Mutating a minibinder against the CimA carboxyltransferase domain

The target was the pyruvate carboxyltransferase domain of CimA, a putative (R)-citramalate synthase from Methanosphaerula palustris. Its site comprised a largely hydrophobic helical surface and the neighbouring loops, with polar and charged residues around the edge.

Target sequence: LRFFDTTLRDGEQTPGVSLTPDQKCIIATALAAVGVDVIEAGSAAASPGDRAAIRQIANAGLGVEVCTFVRAMTGDIDAAVECGVDSVHLVVPVSDLHIQKKLRKDRATVAAMANKAVDYAKERGLIVELSGEDASRADQSFLAEVFASGVEHGADRLCFCDTVGLMTPERTALMIPPLAAIAPLSIHCHDDLGFGLATTIAALKAGASCAHVTVNGLGERAGNTPLEEVVMALERLYGYDTRIRTERLY

Starting binder, 64 residues: MSEVFEELFRKLGLSDFFRRYNLGDFEALILIILIFRYMRRNGLSFEELTEEDVREIMRELESR

Backbone model:
Amino acid sequence: LRFFDTTLRDGEQTPGVSLTPDQKCIIATALAAVGVDVIEAGSAAASPGDRAAIRQIANAGLGVEVCTFVRAMTGDIDAAVECGVDSVHLVVPVSDLHIQKKLRKDRATVAAMANKAVDYAKERGLIVELSGEDASRADQSFLAEVFASGVEHGADRLCFCDTVGLMTPERTALMIPPLAAIAPLSIHCHDDLGFGLATTIAALKAGASCAHVTVNGLGERAGNTPLEEVVMALERLYGYDTRIRTERLY
Amino acid sequence: MSEVFEELFRKLGLSDFFRRYNLGDFEALILIILIFRYMRRNGLSFEELTEEDVREIMRELESR
Repeated sequence: LRFFDTTLRDGEQTPGVSLTPDQKCIIATALAAVGVDVIEAGSAAASPGDRAAIRQIANAGLGVEVCTFVRAMTGDIDAAVECGVDSVHLVVPVSDLHIQKKLRKDRATVAAMANKAVDYAKERGLIVELSGEDASRADQSFLAEVFASGVEHGADRLCFCDTVGLMTPERTALMIPPLAAIAPLSIHCHDDLGFGLATTIAALKAGASCAHVTVNGLGERAGNTPLEEVVMALERLYGYDTRIRTERLY
Repeated sequence: MSEVFEELFRKLGLSDFFRRYNLGDFEALILIILIFRYMRRNGLSFEELTEEDVREIMRELESR
């Protein structure tokens, strides 16, 4: 069981306030100290400031995997390589809504884009987590096809993203096992309807091996699953040993 | 609290602040994030923080 922390990328949504590279590196050092397995340090293509922070974190010797968000674009992957990250979180839209609205493409084109981006990243020595954006609304046969072909092209891990928080524990128990059978699978839940924690636990019980989390859902970003809540639920209710360093609170 | 957090607070000049509040590791992590956001929001350096600023930051931590 692994924890993928995205506090510095998906969790950072405070309007008009951005942290400096030094401040982000201090937070990353603290995240490594509490025992997360992967730190998503930002989006390397988003700005020179993001690149500076990601580069500093990647070179800090923290002893954890440092990751950056990328789109399925060679420019994004080139930026990731320049930063010196260990891995990329390579995100492609997989719901018909997002494929048509965001890319103005079709399913076959998106699958080809994913495979080419995986090839490109693997050729440059990166670990690849291939992620399906809006996966909870995707045609599940198509999603499995994208994941399977991505793995054939070298993706090391997969991620199911419930972008709008539509999963329930019941849907999760049905949808996750076939995908987790393809390769190690992460679950990334947004908590817009209050089911994020329950869905994350259900996915782990159904065969997912990694939870995407943020520290206490900080900032104004709703829906990221809080690290402390997942750890407490897993240890107290399900008997897991998570290796996350928690101090007793009472 | 782990040695890493004690060193981080020392580097930031926050050792007395840390001791005053007897923080656990998650609380220390959250506090670091809150301090940086407060400073950026208000255009402050660490040296410019007042006791009222500290109380406001601690109120936000306690409300979580």

In the starting model, the binder's first helix laid Val4, Phe5 and Leu8 against the target helix bearing Ala30 and Val34. Its third helix ran across the site, presenting Phe26, Leu29, Ile33, Phe36, Arg37 and Arg40. All structures and binding effects here are a prediction model's plausible guesses, and none was measured. Each mutant was made from, and compared with, the best binder so far, called the reference.

1. p.Gly24Tyr + p.Arg41Val ranked lower than the starting design. Loop residue Gly24 had only grazed target Glu247, whereas tyrosine lay against Glu247 and Arg248 and hydrogen-bonded to the latter's backbone. Valine kept Arg41's contact with target Val17. The added contacts did not explain the loss.

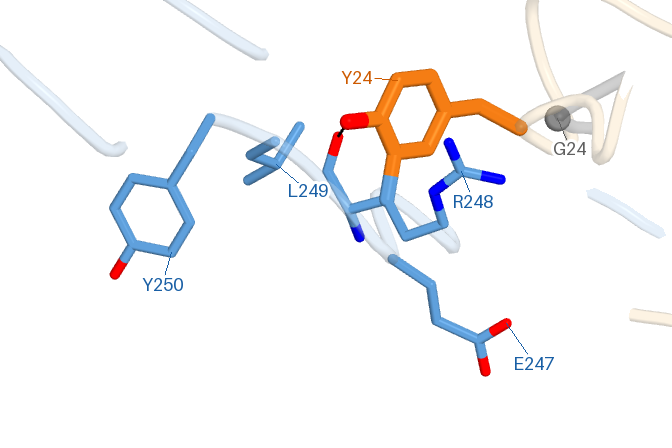
The p.Gly24Tyr site, with the old residue in gray, the new in orange, and target Glu247, Arg248, Leu249 and Tyr250 in blue. Each close-up shows one of several predicted models, with close polar atoms joined by dashes; the text goes by what most predictions agree on, which may be fewer bonds.

2. p.Leu8Asn + p.Phe36Asn was predicted to be severely damaging. Leu8 had covered target Thr29 and Ala30, and Phe36 had covered target Gln23, Ile26 and Ile27. With both replaced, the binder could not be placed reliably, probably because small amides are poor partners for this mostly nonpolar helix face.

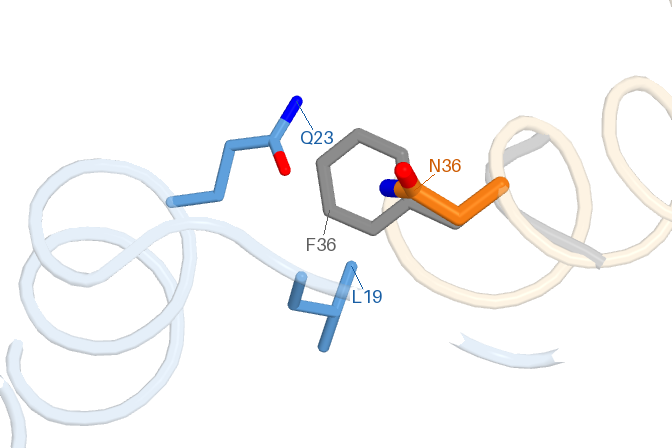
The p.Phe36Asn site near target Leu19 and Gln23, with the old binder superposed on the new pose.

3. p.Leu29Glu + p.Phe36Thr gave a large predicted loss. Leu29 had sat among target Ala30, Val34 and Val215, where burying a carboxylate should be costly, and threonine offered much less surface than the Phe36 ring. The mutant's binding mode was uncertain, and either mutation could have been responsible.

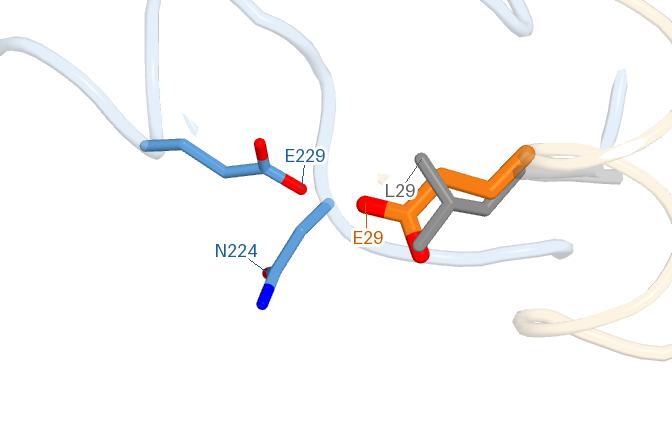
The p.Leu29Glu site with target Asn224 and Glu229, the old binder overlaid on the new pose.

4. p.Phe5Gln + p.Arg64Val ranked lower. Phe5 had rested on target Ala30 and Val34, while the terminal Arg64 scarcely reached target Asn216 and Leu218. No dependable pose emerged, so blaming the lost aromatic packing was only an inference.

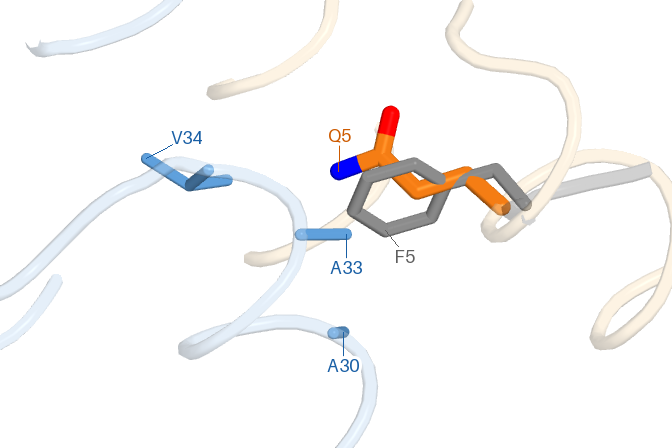
The p.Phe5Gln site beside target Ala30, Ala33 and Val34.

5. p.Phe26Met + p.Arg40Ser was predicted to be advantageous and became the reference. Methionine retained the contacts with target Leu227 and Glu228 but gave up Ile244. Serine lost target Gln23, yet still touched Val17 and hydrogen-bonded to the Ser18 backbone. Elsewhere, binder Asp25 gained a salt bridge to target Arg245, and binder Arg64 a hydrogen bond to target Asn216. The slimmer side chains may have let the third helix settle more comfortably.

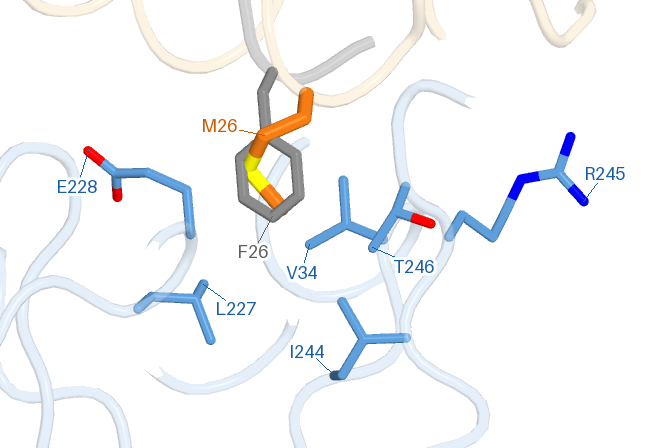
The p.Phe26Met site among target Leu227, Glu228, Ile244 and Arg245.

6. p.Ile30Arg + p.Phe46Pro ranked higher and was carried forward. Like isoleucine, arginine leaned on target Val215 and Glu228, but it added a salt bridge to Glu228 and hydrogen bonds to Asn216. Its aliphatic stem and charged tip seemed suited to this mixed surface. Binder loop position 46 made no lasting target contact as either residue, though proline could have helped through the fold.

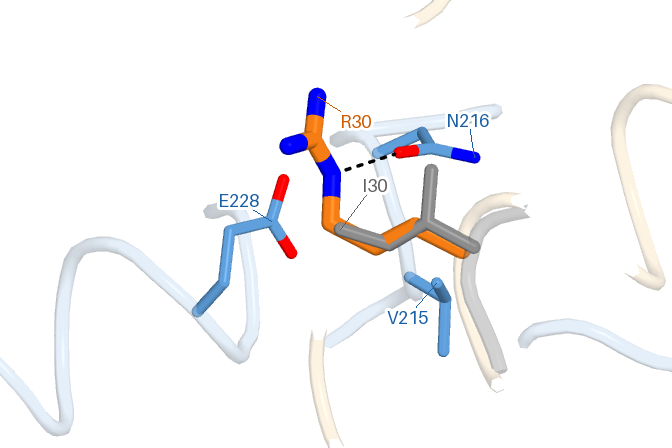
The p.Ile30Arg site with target Val215, Asn216 and Glu228.

7. p.Arg30Ile + p.Arg37Gln was predicted to be tolerated, ranking about level with the reference, which stayed. Isoleucine surrendered the polar bonds to target Asn216 and Glu228, and glutamine kept target Val17 but lost Thr14 and Leu218. Binder Arg64 picked up contacts with target Asn216 and Glu228, perhaps compensating.

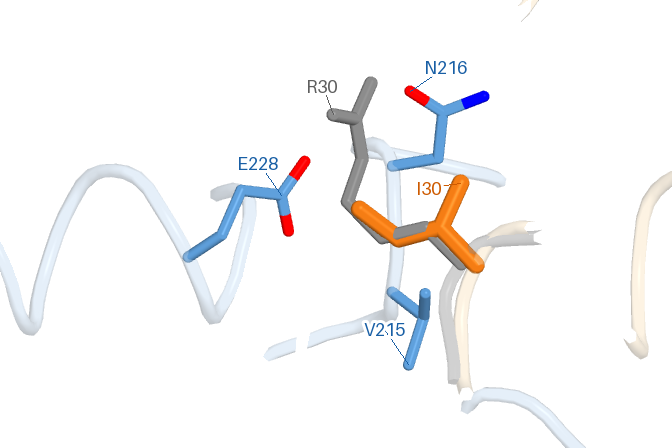
The p.Arg30Ile site facing target Val215, Asn216 and Glu228.

8. p.Phe5Ile + p.Arg37Tyr produced a predicted loss. Isoleucine touched target Ala30 and Ala33 but no longer reached Val34. Tyrosine preserved Arg37's packing and added target Leu19 and a hydrogen bond to the Gly11 backbone. Poorer coverage by the first helix may have outweighed those additions.

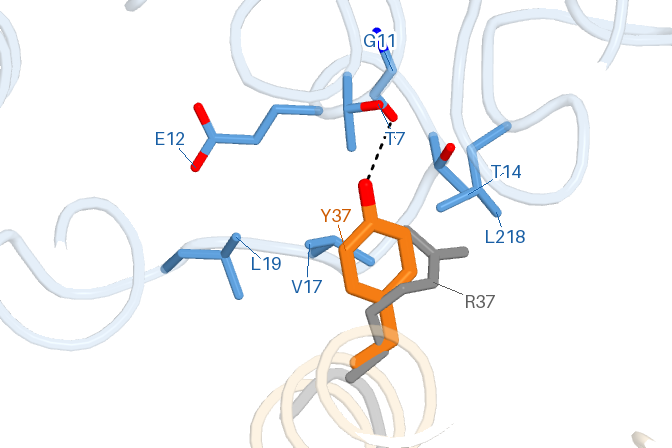
The p.Arg37Tyr site among target Gly11, Thr14, Val17, Leu19 and Leu218.

9. p.Met1Ile + p.Arg30Gln was predicted to be damaging. Met1 had no stable partner, and isoleucine merely brushed target Glu247. Glutamine still hydrogen-bonded to target Asn216 and Glu228 but could not form the salt bridge. Charge alone was an incomplete explanation, since mutant 7 had tolerated a neutral residue here.

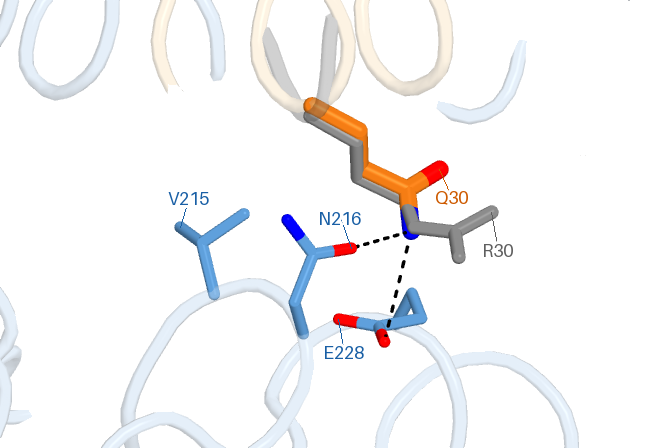
The p.Arg30Gln site with target Val215, Asn216 and Glu228.

10. p.Gly24Asn + p.Ile33Val brought a slight predicted gain and became the reference. Valine kept isoleucine's contacts with target Ile27 and Val215, suggesting that a smaller branched side chain sufficed. Asparagine lost glycine's glancing contacts with target Glu247 and Arg248. A salt bridge formed between binder Arg64 and target Glu229, while that between binder Asp25 and target Arg245 disappeared, leaving no obvious source for the gain.

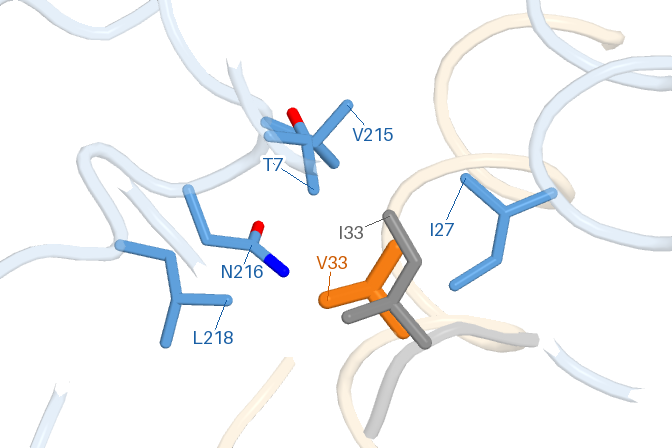
The p.Ile33Val site near target Ile27, Val215 and Leu218.

11. p.Leu29Phe + p.Arg64Trp ranked far lower. Leu29 had nestled among target Ala30, Leu31, Val34 and Val215, a hollow that may have been too tight for a ring. Tryptophan replaced an arginine that had bonded to target Glu229 and the Asn216 backbone. The resulting pose was too uncertain to confirm either explanation.

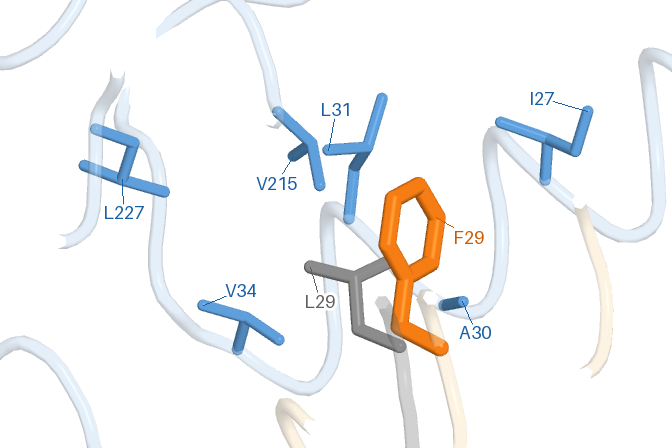
The p.Leu29Phe site among target Ala30, Leu31, Val34 and Val215.

12. p.Arg30Ile + p.Ser40Glu gave a slight predicted loss. Isoleucine again lacked the bonds to target Asn216 and Glu228. Ser40 had hydrogen-bonded to the backbone of target Gly16 and Ser18, whereas glutamate only rested against Gly16. A small hydroxyl probably suited that loop better than a carboxylate, which cannot donate hydrogen bonds.

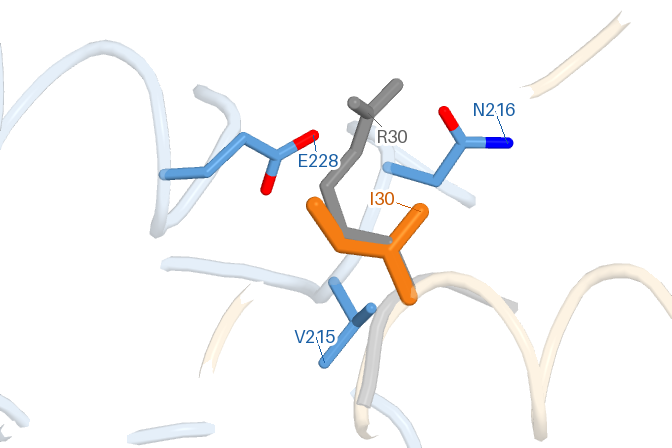
The p.Arg30Ile site beside target Val215, Asn216 and Glu228.

13. p.Arg30Thr + p.Arg37Leu left the ranking essentially unchanged and was not kept. Threonine lost target Asn216 but stayed on Val215 and traded the Glu228 salt bridge for a hydrogen bond. Leucine reproduced Arg37's contacts with target Val17 and Leu218, suggesting that this arginine served largely through its hydrocarbon stem.

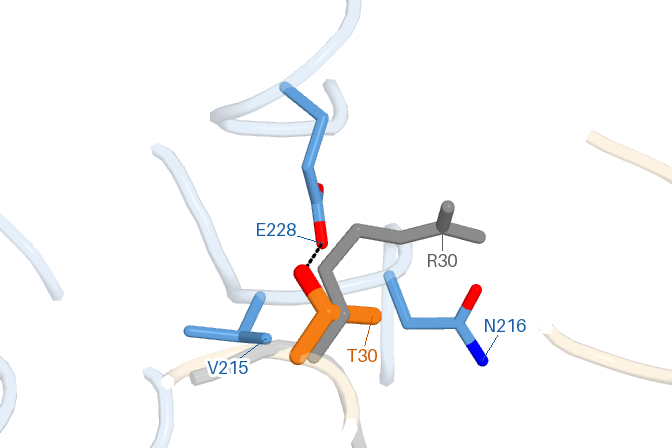
The p.Arg30Thr site with target Val215, Asn216 and Glu228.

14. p.Leu12Met + p.Leu14Val ranked higher and replaced the reference. Methionine, in the first helix, touched target Ile26 as leucine had. Position 14, in the binder's second helix, had no persistent target contact before or after. The contacts did not account for the gain, which might have reflected packing within the binder.

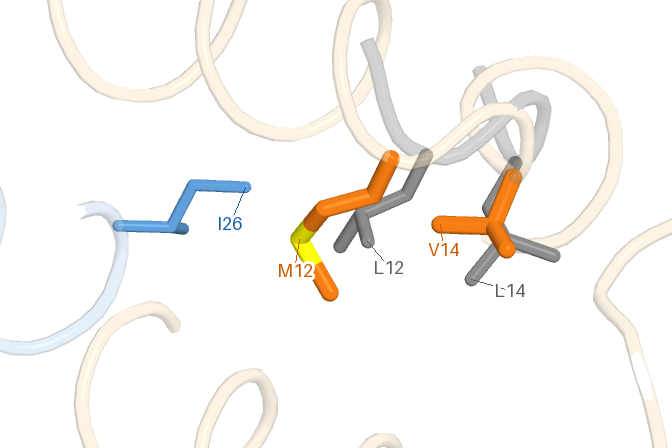
The p.Leu12Met + p.Leu14Val sites with target Ile26.

15. p.Arg37Met + p.Ser45Glu was predicted to be neutral, so the reference stood. Methionine lost the hydrogen bond to target Thr14 but kept Val17 and Leu218 and added Leu19, again suggesting that nonpolar packing was enough here. Binder loop position 45 remained outside the interface.

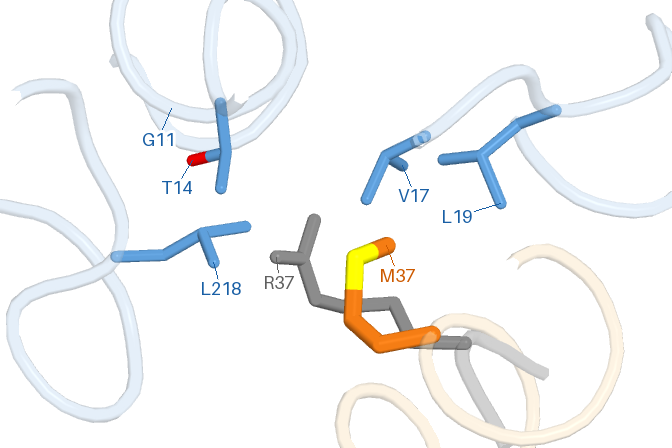
The p.Arg37Met site among target Thr14, Val17, Leu19 and Leu218.

16. p.Leu29Val + p.Phe36Leu resulted in a predicted loss. Valine fell short of target Leu31, while Leu36 met target Gln23, Ile26 and Ile27 as the larger ring had. Binder Phe5 also lost target Val34, and binder Arg37 its hydrogen bond to target Thr14. Shrinking both central side chains probably loosened the fit.

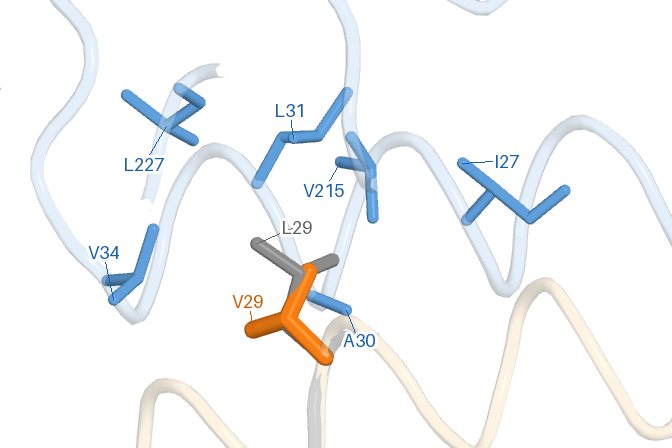
The p.Leu29Val site with target Ala30, Leu31, Val34 and Val215.

The best design overall was mutant 14, which ranked far higher than the start and had a confidently predicted interface. It carried p.Leu12Met + p.Leu14Val + p.Gly24Asn + p.Phe26Met + p.Ile30Arg + p.Ile33Val + p.Arg40Ser + p.Phe46Pro.

Final sequence: MSEVFEELFRKMGVSDFFRRYNLNDMEALRLIVLIFRYMSRNGLSPEELTEEDVREIMRELESR

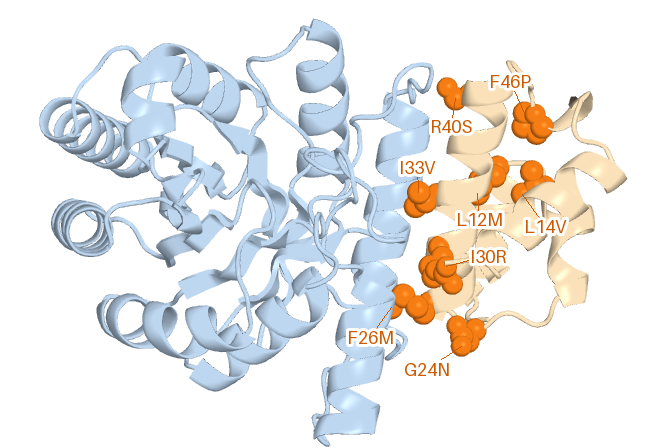
The whole final complex, with the target in pale blue, the binder in pale orange, and side chains that differ from the start as orange spheres.

Against this target, the predictions favored a closely fitted hydrophobic centre: binder Phe5, Leu8, Leu29 and Phe36 along the target helix from Gln23 to Val34, with valine or isoleucine at binder position 33. Around it, they favored Met26 against target Leu227, Met12 beside target Ile26, and Ser40 hydrogen-bonding to the target loop backbone. Binder Arg30 complemented target Asn216 and Glu228, although isoleucine or threonine could stand in for it in some combinations, and binder position 37 accepted arginine, glutamine, leucine or methionine. Because mutations always came in pairs, these individual preferences remained inferences. The changes to avoid were polar or charged residues in the hydrophobic centre, a bulkier or shorter replacement for binder Leu29, and loss of the binder's rings at positions 5 and 36.